Nanobody mutations against a bacterial iron-sulfur cluster assembly accessory protein

The target, a bacterial iron-sulfur cluster assembly accessory protein: MIKLTEDAAKQITAQIKASGTETDPLRIAVTQHASHKGFQYLMGFDKQSDNDSLYDVRGIKIIIHNDLLDIVNGMEVDFVEIDGEENQFIFKNPNDPNYKAATE

The starting nanobody, numbered sequentially along its chain: EVQLQASGGGLVQAGGSLRLSCAASRSFFSILNFGWYRQAPGKQRELVASITSRGTTNYPDSVKGRFAISRDNAENTVYLQMNSLKPEDTAVYYCNTRALFSPEFWGQGTQVTVSS

Predicted structure:
């Protein structure tokens, strides 16, 4: 199950309106770095296929490839300011080795 | 991690054509936006073509009508067709990709040389 904070949902909704892709769900995808432990997160609008699961999170339709469900289970996406820079999406994923290392 | 391999560069006479290819890893190709950039000696890298995950293309005036970017989702490959080449098109050409709200990934450059 994927969660979005209110700030993340607002930013995604704004991007949906700006791009004109209101009919396509948002794909959230995870890949592993070739040379690093930890995950890289990708988002993009895409069409649902038979190998995807669809979620409605704060009114946003999100698709996740079925092979990734265990990897993203319990993940929360937030949109926060880091170090005085522009706000960024962060992925609080309990299954990500880098996230677990931060909670020790 | 998205890995990119650019190829297809070479030497061509002015007025000729050349097709560059950029092969991407198979994962998540459908959500990626792609761009071709070039960098000539002593100049900054400049965008020469872009294509979104939805297929929308964009070109600067310097190449519009001569260059065409396309994508083949079945082959996980992006192409740059360069026609009516001029000596000023001589540069190292790079492809890159970006998903929404993510950092860019760059491929290795390929040299294009257009002789008069």
């Amino acid at each position: 199950m994927i969660k979005l904070t209110e700030d993340a949902a607002k930013q995604i909704t704004a991007q949906i309106k700006a791009s004109g892709t209101e009919t396509d769900p948002l794909r959230i995808a995870v890949t592993q770095h070739a040379s690093h432990k930890g995950f890289q997160y990708l988002m993009g609008f895409d069409k649902q296929s038979d190998n995807d699961s669809l979620y409605d999170v704060r009114g946003i339709k999100i698709i996740i490839h079925n092979d990734l469900l265990d990897i993203v289970n319990g993940m929360e996406v937030d949109f926060v300011e880091i170090d005085g820079e522009e706000n960024q999406f962060i992925f609080k994923n309990p299954n990500d080795p880098n996230y677990k290392a931060a909670t020790e | 991690e998205v890995q990119l391999q650019a190829s297809g560069g070479g030497l061509v006479q002015a007025g000729g054509s050349l097709r560059l290819s950029c092969a991407a890893s198979r994962s998540f190709f459908s959500i990626l936006n792609f761009g071709w950039y070039r960098q000539a000696p002593g100049k900054q890298r400049e965008l020469v073509a872009s294509i979104t995950s939805r297929g929308t293309t964009n070109y600067p005036d310097s190449v519009k009508g001569r260059f065409a970017i396309s994508r083949d989702n079945a082959e996980n490959t992006v192409y740059l067709q360069m026609n009516s080449l001029k000596p000023e098109d001589t540069a190292v050409y790079y492809c890159n990709t970006r998903a929404l709200f993510s950092p860019e990934f760059w491929g290795q450059g390929t040299q294009v040389t257009v002789s008069s």

All structures and binding effects here are computed, and only experiments could confirm them.

Problem. For predicted binding to the target, is the F28->P mutant an upgrade or a downgrade from the starting design?

Solution. An upgrade. In the binder's CDR1 loop, F28 rests against target A29 and L68. Proline keeps A29 and trades L68 for L42, while binder E1 loses a backbone hydrogen bond to target T31. The compact ring may suit this nonpolar patch while also stiffening the loop. The mutation is kept in the best design so far.

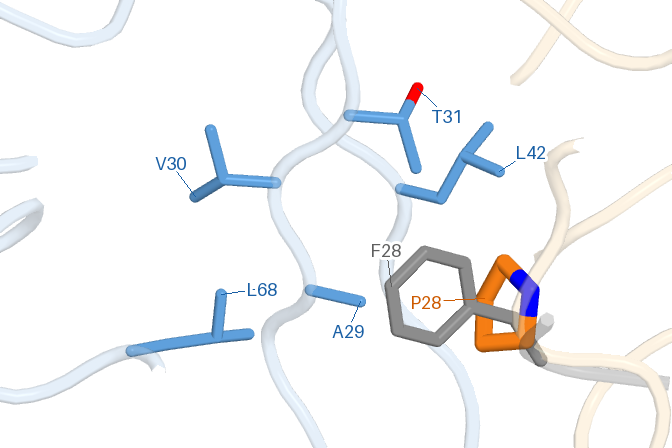
F28->P near target A29, L42 and L68, with the old side chain gray, the new one orange and target residues blue. These views use one predicted model apiece and draw its polar contacts as dashes; a bond that most other predictions lack is treated as absent in the text.

Problem. Is I31->P a help, a hindrance, or neither for modelled binding?

Solution. A major hindrance. Binder I31, in CDR1, lies across target R27, L42, M43, G44 and D46. Proline loses R27 and M43, so it probably fills this site less well. I31 stays.

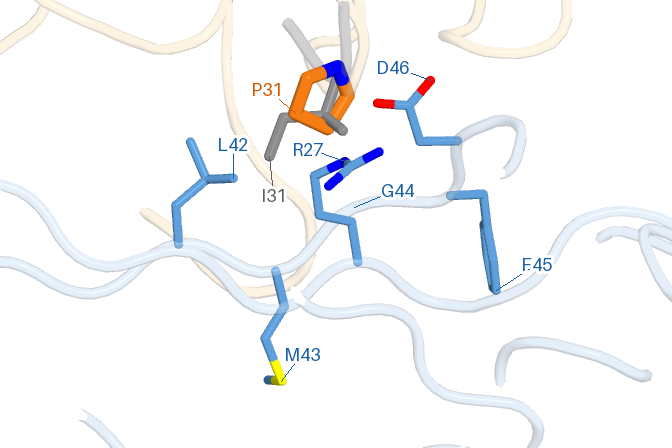
I31->P beside target R27 and L42 through D46.

Problem. Does the L100->A mutant retain less predicted affinity than the best design so far?

Solution. Yes, far less. In the binder's CDR3, L100 touches target Q15, G44 and F45 and shares a backbone hydrogen bond with M43. Alanine keeps only that bond. Binder F101 picks up target L26 and F45, but this apparently cannot replace leucine's nonpolar bulk. L100 is retained.

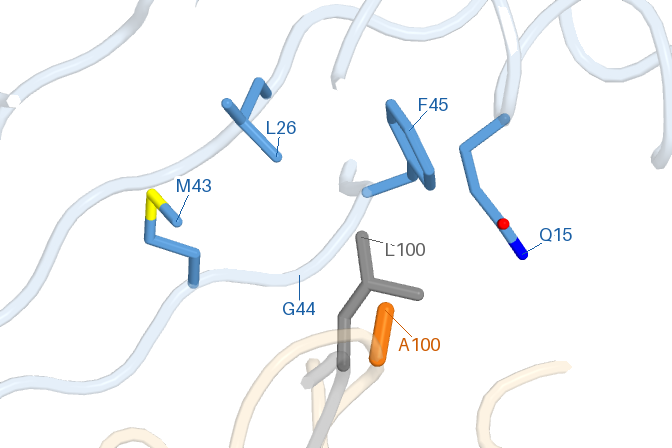
L100->A with target Q15, M43, G44 and F45.

Problem. Is the S30->H mutant a predicted upgrade or downgrade for binding?

Solution. A downgrade. Binder S30, in CDR1, hydrogen-bonds to target D46. Histidine also makes this bond and adds contact with target R27, so lost contacts do not explain the result. Its ring may be awkwardly large here. Serine remains.

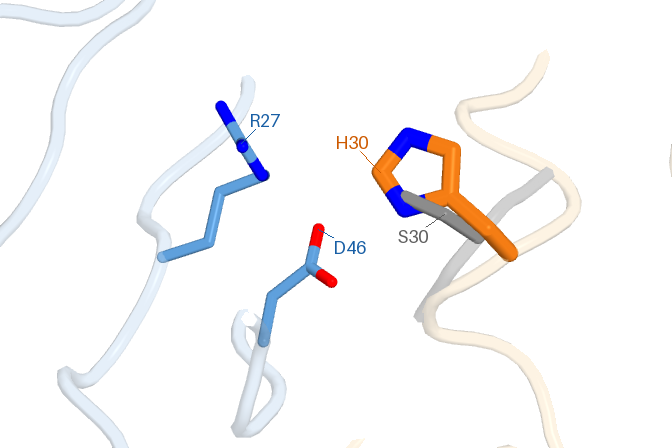
S30->H next to target R27 and D46.

Problem. What is the verdict on S30->T: a help, a hindrance, or neither for computed binding?

Solution. Neither, really. Threonine preserves the hydrogen bond to target D46, and binder E1 regains its bond to target T31. Either small hydroxyl side chain seems an adequate partner for the aspartate. The design keeps S30.

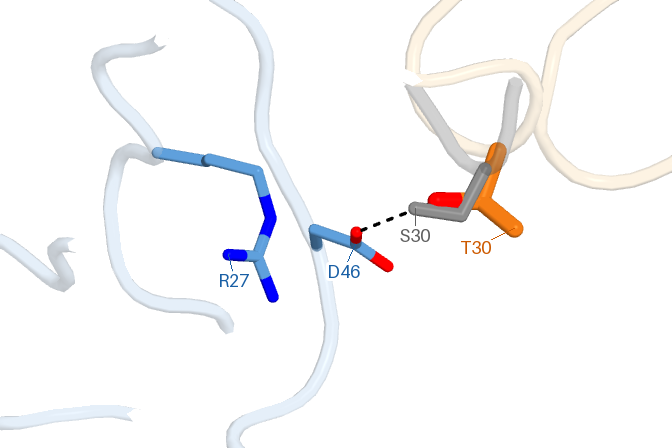
S30->T next to target R27 and D46.

Problem. Is the L100->P mutant expected to hold less affinity than the best design so far?

Solution. Yes, much less. Proline touches only target G44, giving up leucine's contacts with Q15 and F45 and the backbone hydrogen bond to M43. Proline has no backbone NH to donate, and like alanine it probably lacks the reach to cover this surface. L100 stays.

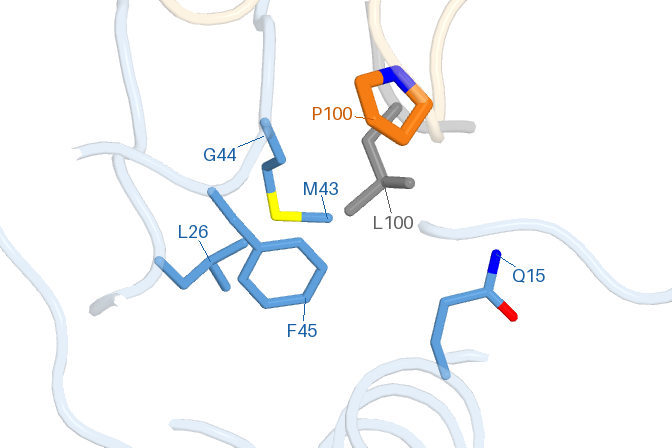
L100->P with target Q15, M43, G44 and F45.

Problem. For modelled binding, is the A99->V mutant an upgrade or a downgrade?

Solution. A steep downgrade. Binder A99, in CDR3, sits against target L42. The valine mutant cannot be placed reliably on the target, so its contacts are unknown. There may be no room for two more methyl groups. Alanine is retained.

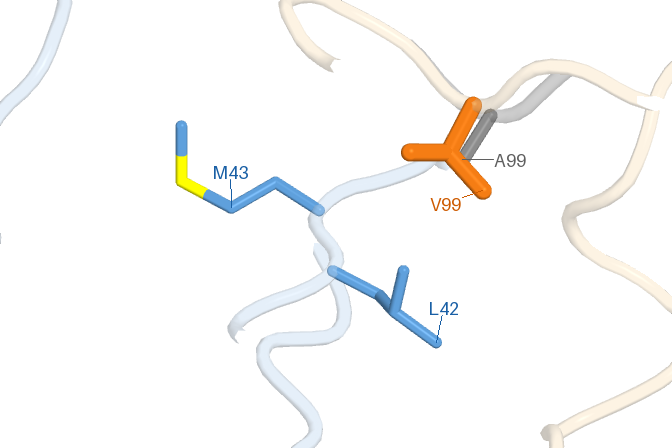
A99->V near target L42 and M43.

Problem. Would I31->F help predicted binding, hinder it, or do neither?

Solution. It hinders it greatly. Isoleucine nestles against target R27 and the strand around G44, whereas the phenylalanine mutant has no trustworthy bound structure. An aromatic ring plausibly does not fit the space. I31 remains.

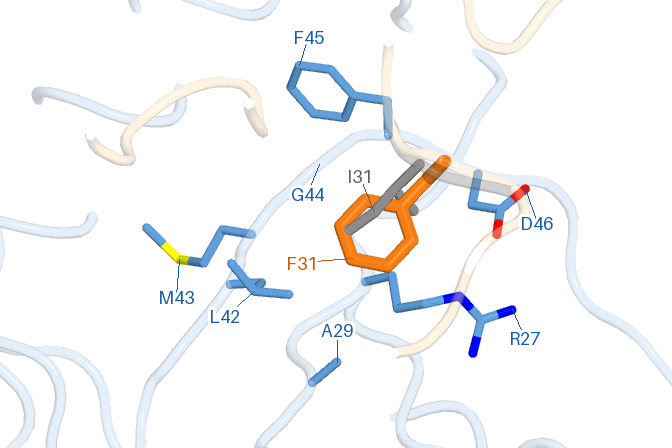
I31->F near target R27, A29 and L42 through D46.

Problem. Does the I31->L mutant keep less computed affinity than the best design so far?

Solution. Yes, far less, and again the binding arrangement is uncertain. Leucine matches isoleucine in size and greasiness but branches one carbon farther from the backbone. This suggests that the surface around target G44 selects for shape. The mutation is dropped.

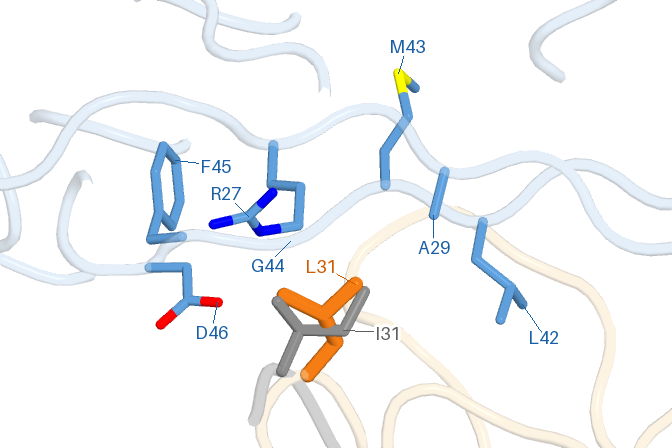
I31->L near target R27, A29 and L42 through D46.

Problem. Is the S53->D mutant an upgrade or a downgrade in predicted binding?

Solution. Neither; a sideways move. Binder S53, in CDR2, only grazes target F45, as does aspartate. Elsewhere, binder P28 shifts from target L42 to R27, and binder E1 bonds to target T31. Both side chains are probably too short to matter much here. Serine stays.

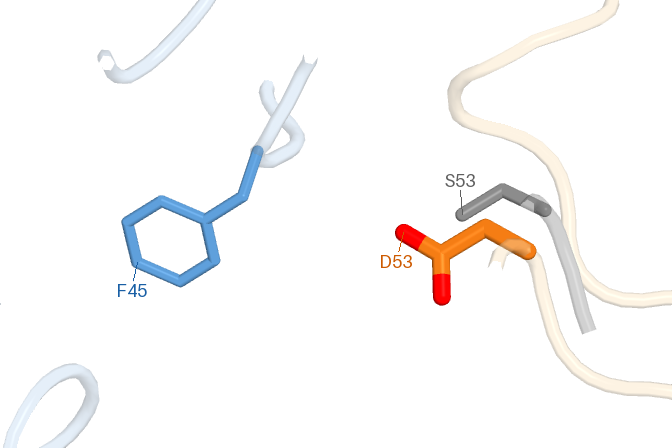
S53->D beside target F45.

Problem. For modelled binding, does P28->L count as a help, a hindrance, or neither?

Solution. A severe hindrance. Proline contacts target A29 and L42, while the leucine mutant yields no dependable placement. The larger phenylalanine was tolerated, so size alone is no explanation. A ring's shape, or proline's restraint on the loop, may matter. P28 is kept.

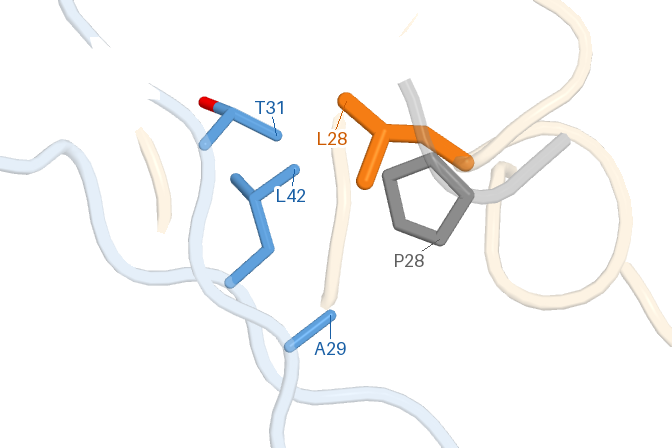
P28->L near target A29, T31 and L42.

Problem. Is the F101->D mutant predicted to retain less affinity than the best design so far?

Solution. Yes, much less. Binder F101, in CDR3, lies against target Q15, M43 and F89, and with aspartate the bound structure is in doubt. Putting a small charged group against methionine and phenylalanine would likely cost both nonpolar contact and hydration. F101 stays.

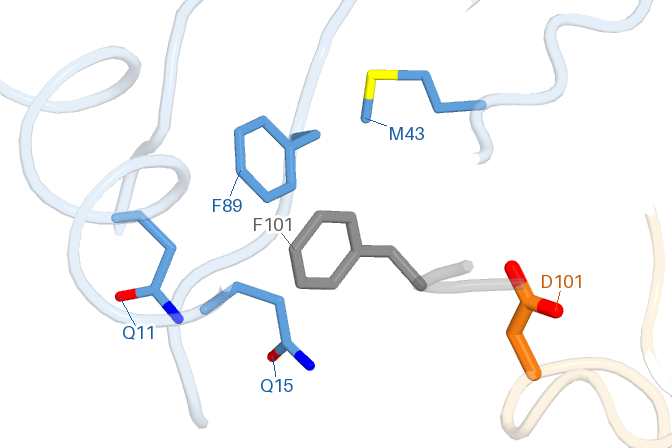
F101->D, laid onto the earlier design's pose, with target Q11, Q15, M43 and F89.

Problem. For computed binding, is the S53->R mutant an upgrade or a downgrade?

Solution. An upgrade. Where serine just brushes target F45, arginine lies against it, hydrogen-bonds to its backbone and forms salt bridges with target E22 and D24. Binder R54 also gains a salt bridge to E22, and binder P28 moves from target L42 to R27. A long, positive side chain apparently reaches an acidic loop that serine and aspartate cannot. R53 joins P28 in the best design so far.

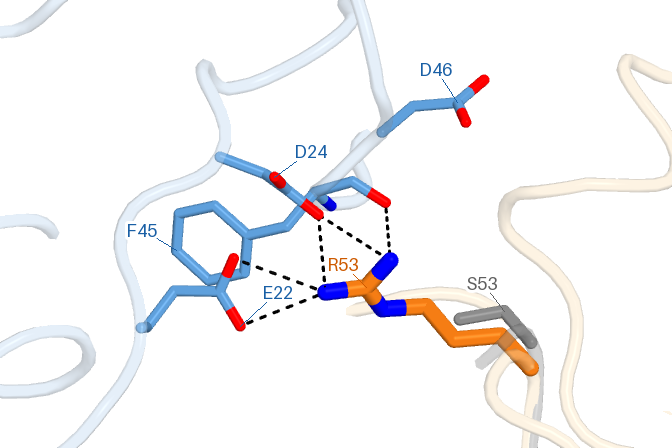
S53->R with target E22, D24, F45 and D46.

Problem. Is F101->T expected to be a help, a hindrance, or neither for binding?

Solution. A large hindrance. Threonine still touches target M43 and F89 and adds a hydrogen bond to the M43 backbone, but it loses Q15. Binder A99 also loses target L42, and binder L100 loses target G44 and F45. The aromatic ring seems to help seat the whole CDR3 loop. F101 is retained.

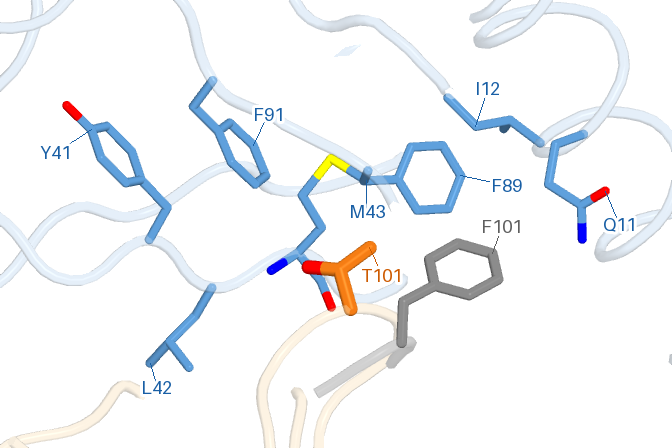
F101->T with target Q11, I12, M43, F89 and F91.

Problem. Does the I31->V mutant retain less modelled affinity than the best design so far?

Solution. Yes, far less. Isoleucine now contacts target R27, G44 and D46, and valine, one carbon shorter, loses R27. Binder L100 also loses target G44, and the backbone hydrogen bond with target M43 passes from L100 to binder F101. Isoleucine's exact shape may support the neighboring CDR3 as well as filling its own site. I31 stays.

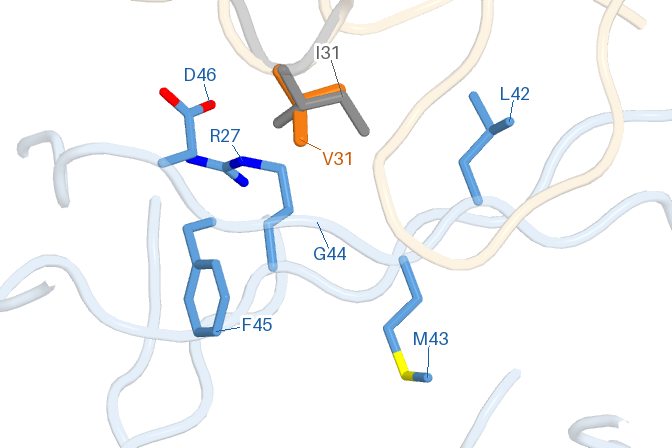
I31->V beside target R27, G44 and D46.

Problem. Is the R54->Y mutant a predicted upgrade or downgrade for binding the target?

Solution. A downgrade. Binder R54, in CDR2, forms salt bridges with target E22 and D24, whereas tyrosine offers only a hydrogen bond to E22. A neutral hydroxyl is probably a poorer match for two carboxylates than a positive charge is. R54 remains.

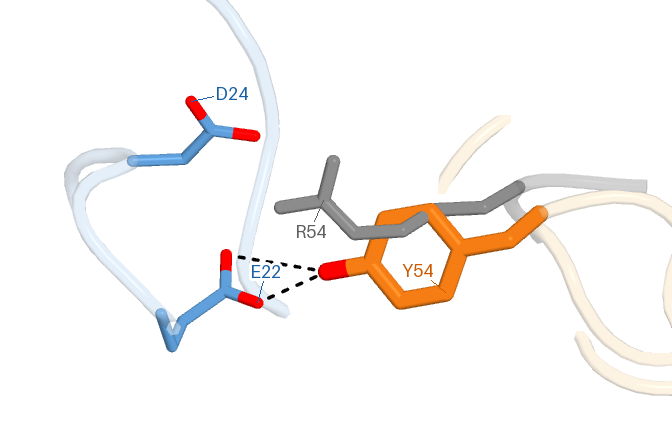
R54->Y facing target E22 and D24.

Problem. What is the verdict on S102->V for predicted binding: help, hindrance, or neither?

Solution. A major hindrance. Binder S102, in CDR3, hardly meets target L42. Valine presses against it, and binder F101 gains target L26 and F45, but binder A99 loses L42 and binder L100 loses target G44. The added bulk may push the loop out of its preferred seat. Serine is kept.

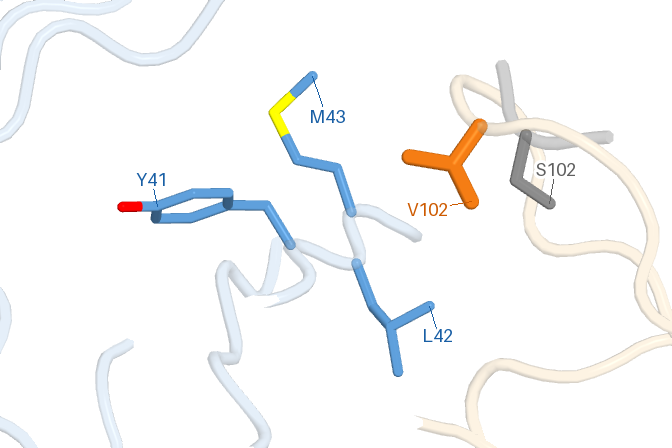
S102->V near target Y41, L42 and M43.

Problem. Is the R26->K mutant computed to retain less affinity than the best design so far?

Solution. No, it retains about the same. Binder R26, in CDR1, makes only glancing contact with target T31, and so does lysine. Exchanging one long, positive side chain for another probably changes little at the edge of the interface. R26 stays.

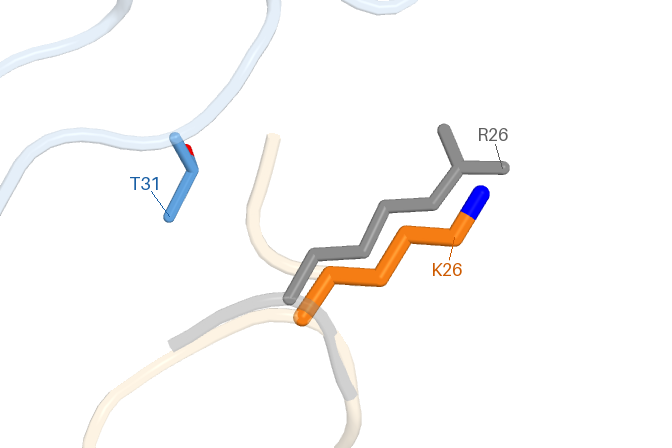
R26->K beside target T31.

The best design overall carries F28->P + S53->R: EVQLQASGGGLVQAGGSLRLSCAASRSPFSILNFGWYRQAPGKQRELVASITRRGTTNYPDSVKGRFAISRDNAENTVYLQMNSLKPEDTAVYYCNTRALFSPEFWGQGTQVTVSS

It is predicted to bind far better than the starting design, with moderate confidence in the modelled interface.

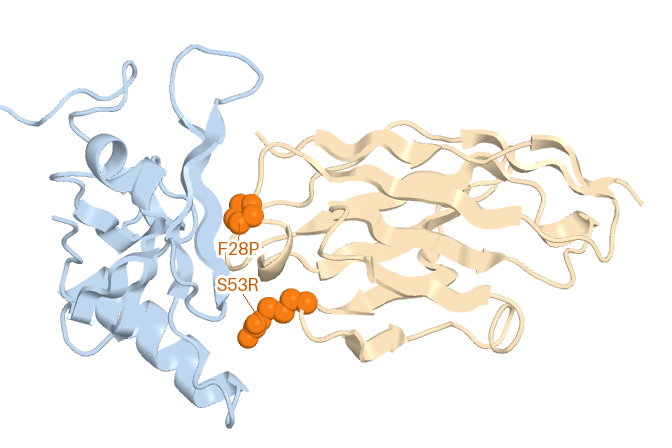
The whole final complex, with the target pale blue, the binder pale orange and side chains that differ from the start as orange spheres.

The predictions favor a binder that fits closely over the target strand from L42 to F45. Binder position 31 wants isoleucine against target R27, G44 and D46, and even leucine and valine fare badly. In CDR3, the favored residues are a small A99 against target L42, a leucine at 100 that covers target Q15, G44 and F45 and bonds to the M43 backbone, and an aromatic F101 against target Q15, M43 and F89. Binder E1, V2 and F105 add contacts but were never varied.

Around this core, the predictions favor proline at binder position 28 beside target A29, a small hydroxyl at 30 for target D46, and arginines at 53 and 54 for the acidic E22 and D24. Binder position 26 accepts arginine or lysine. They argue against extra bulk at binder positions 99 and 102, leucine at 28, histidine at 30, smaller residues at 100, small polar ones at 101, and giving up the positive charge at 54.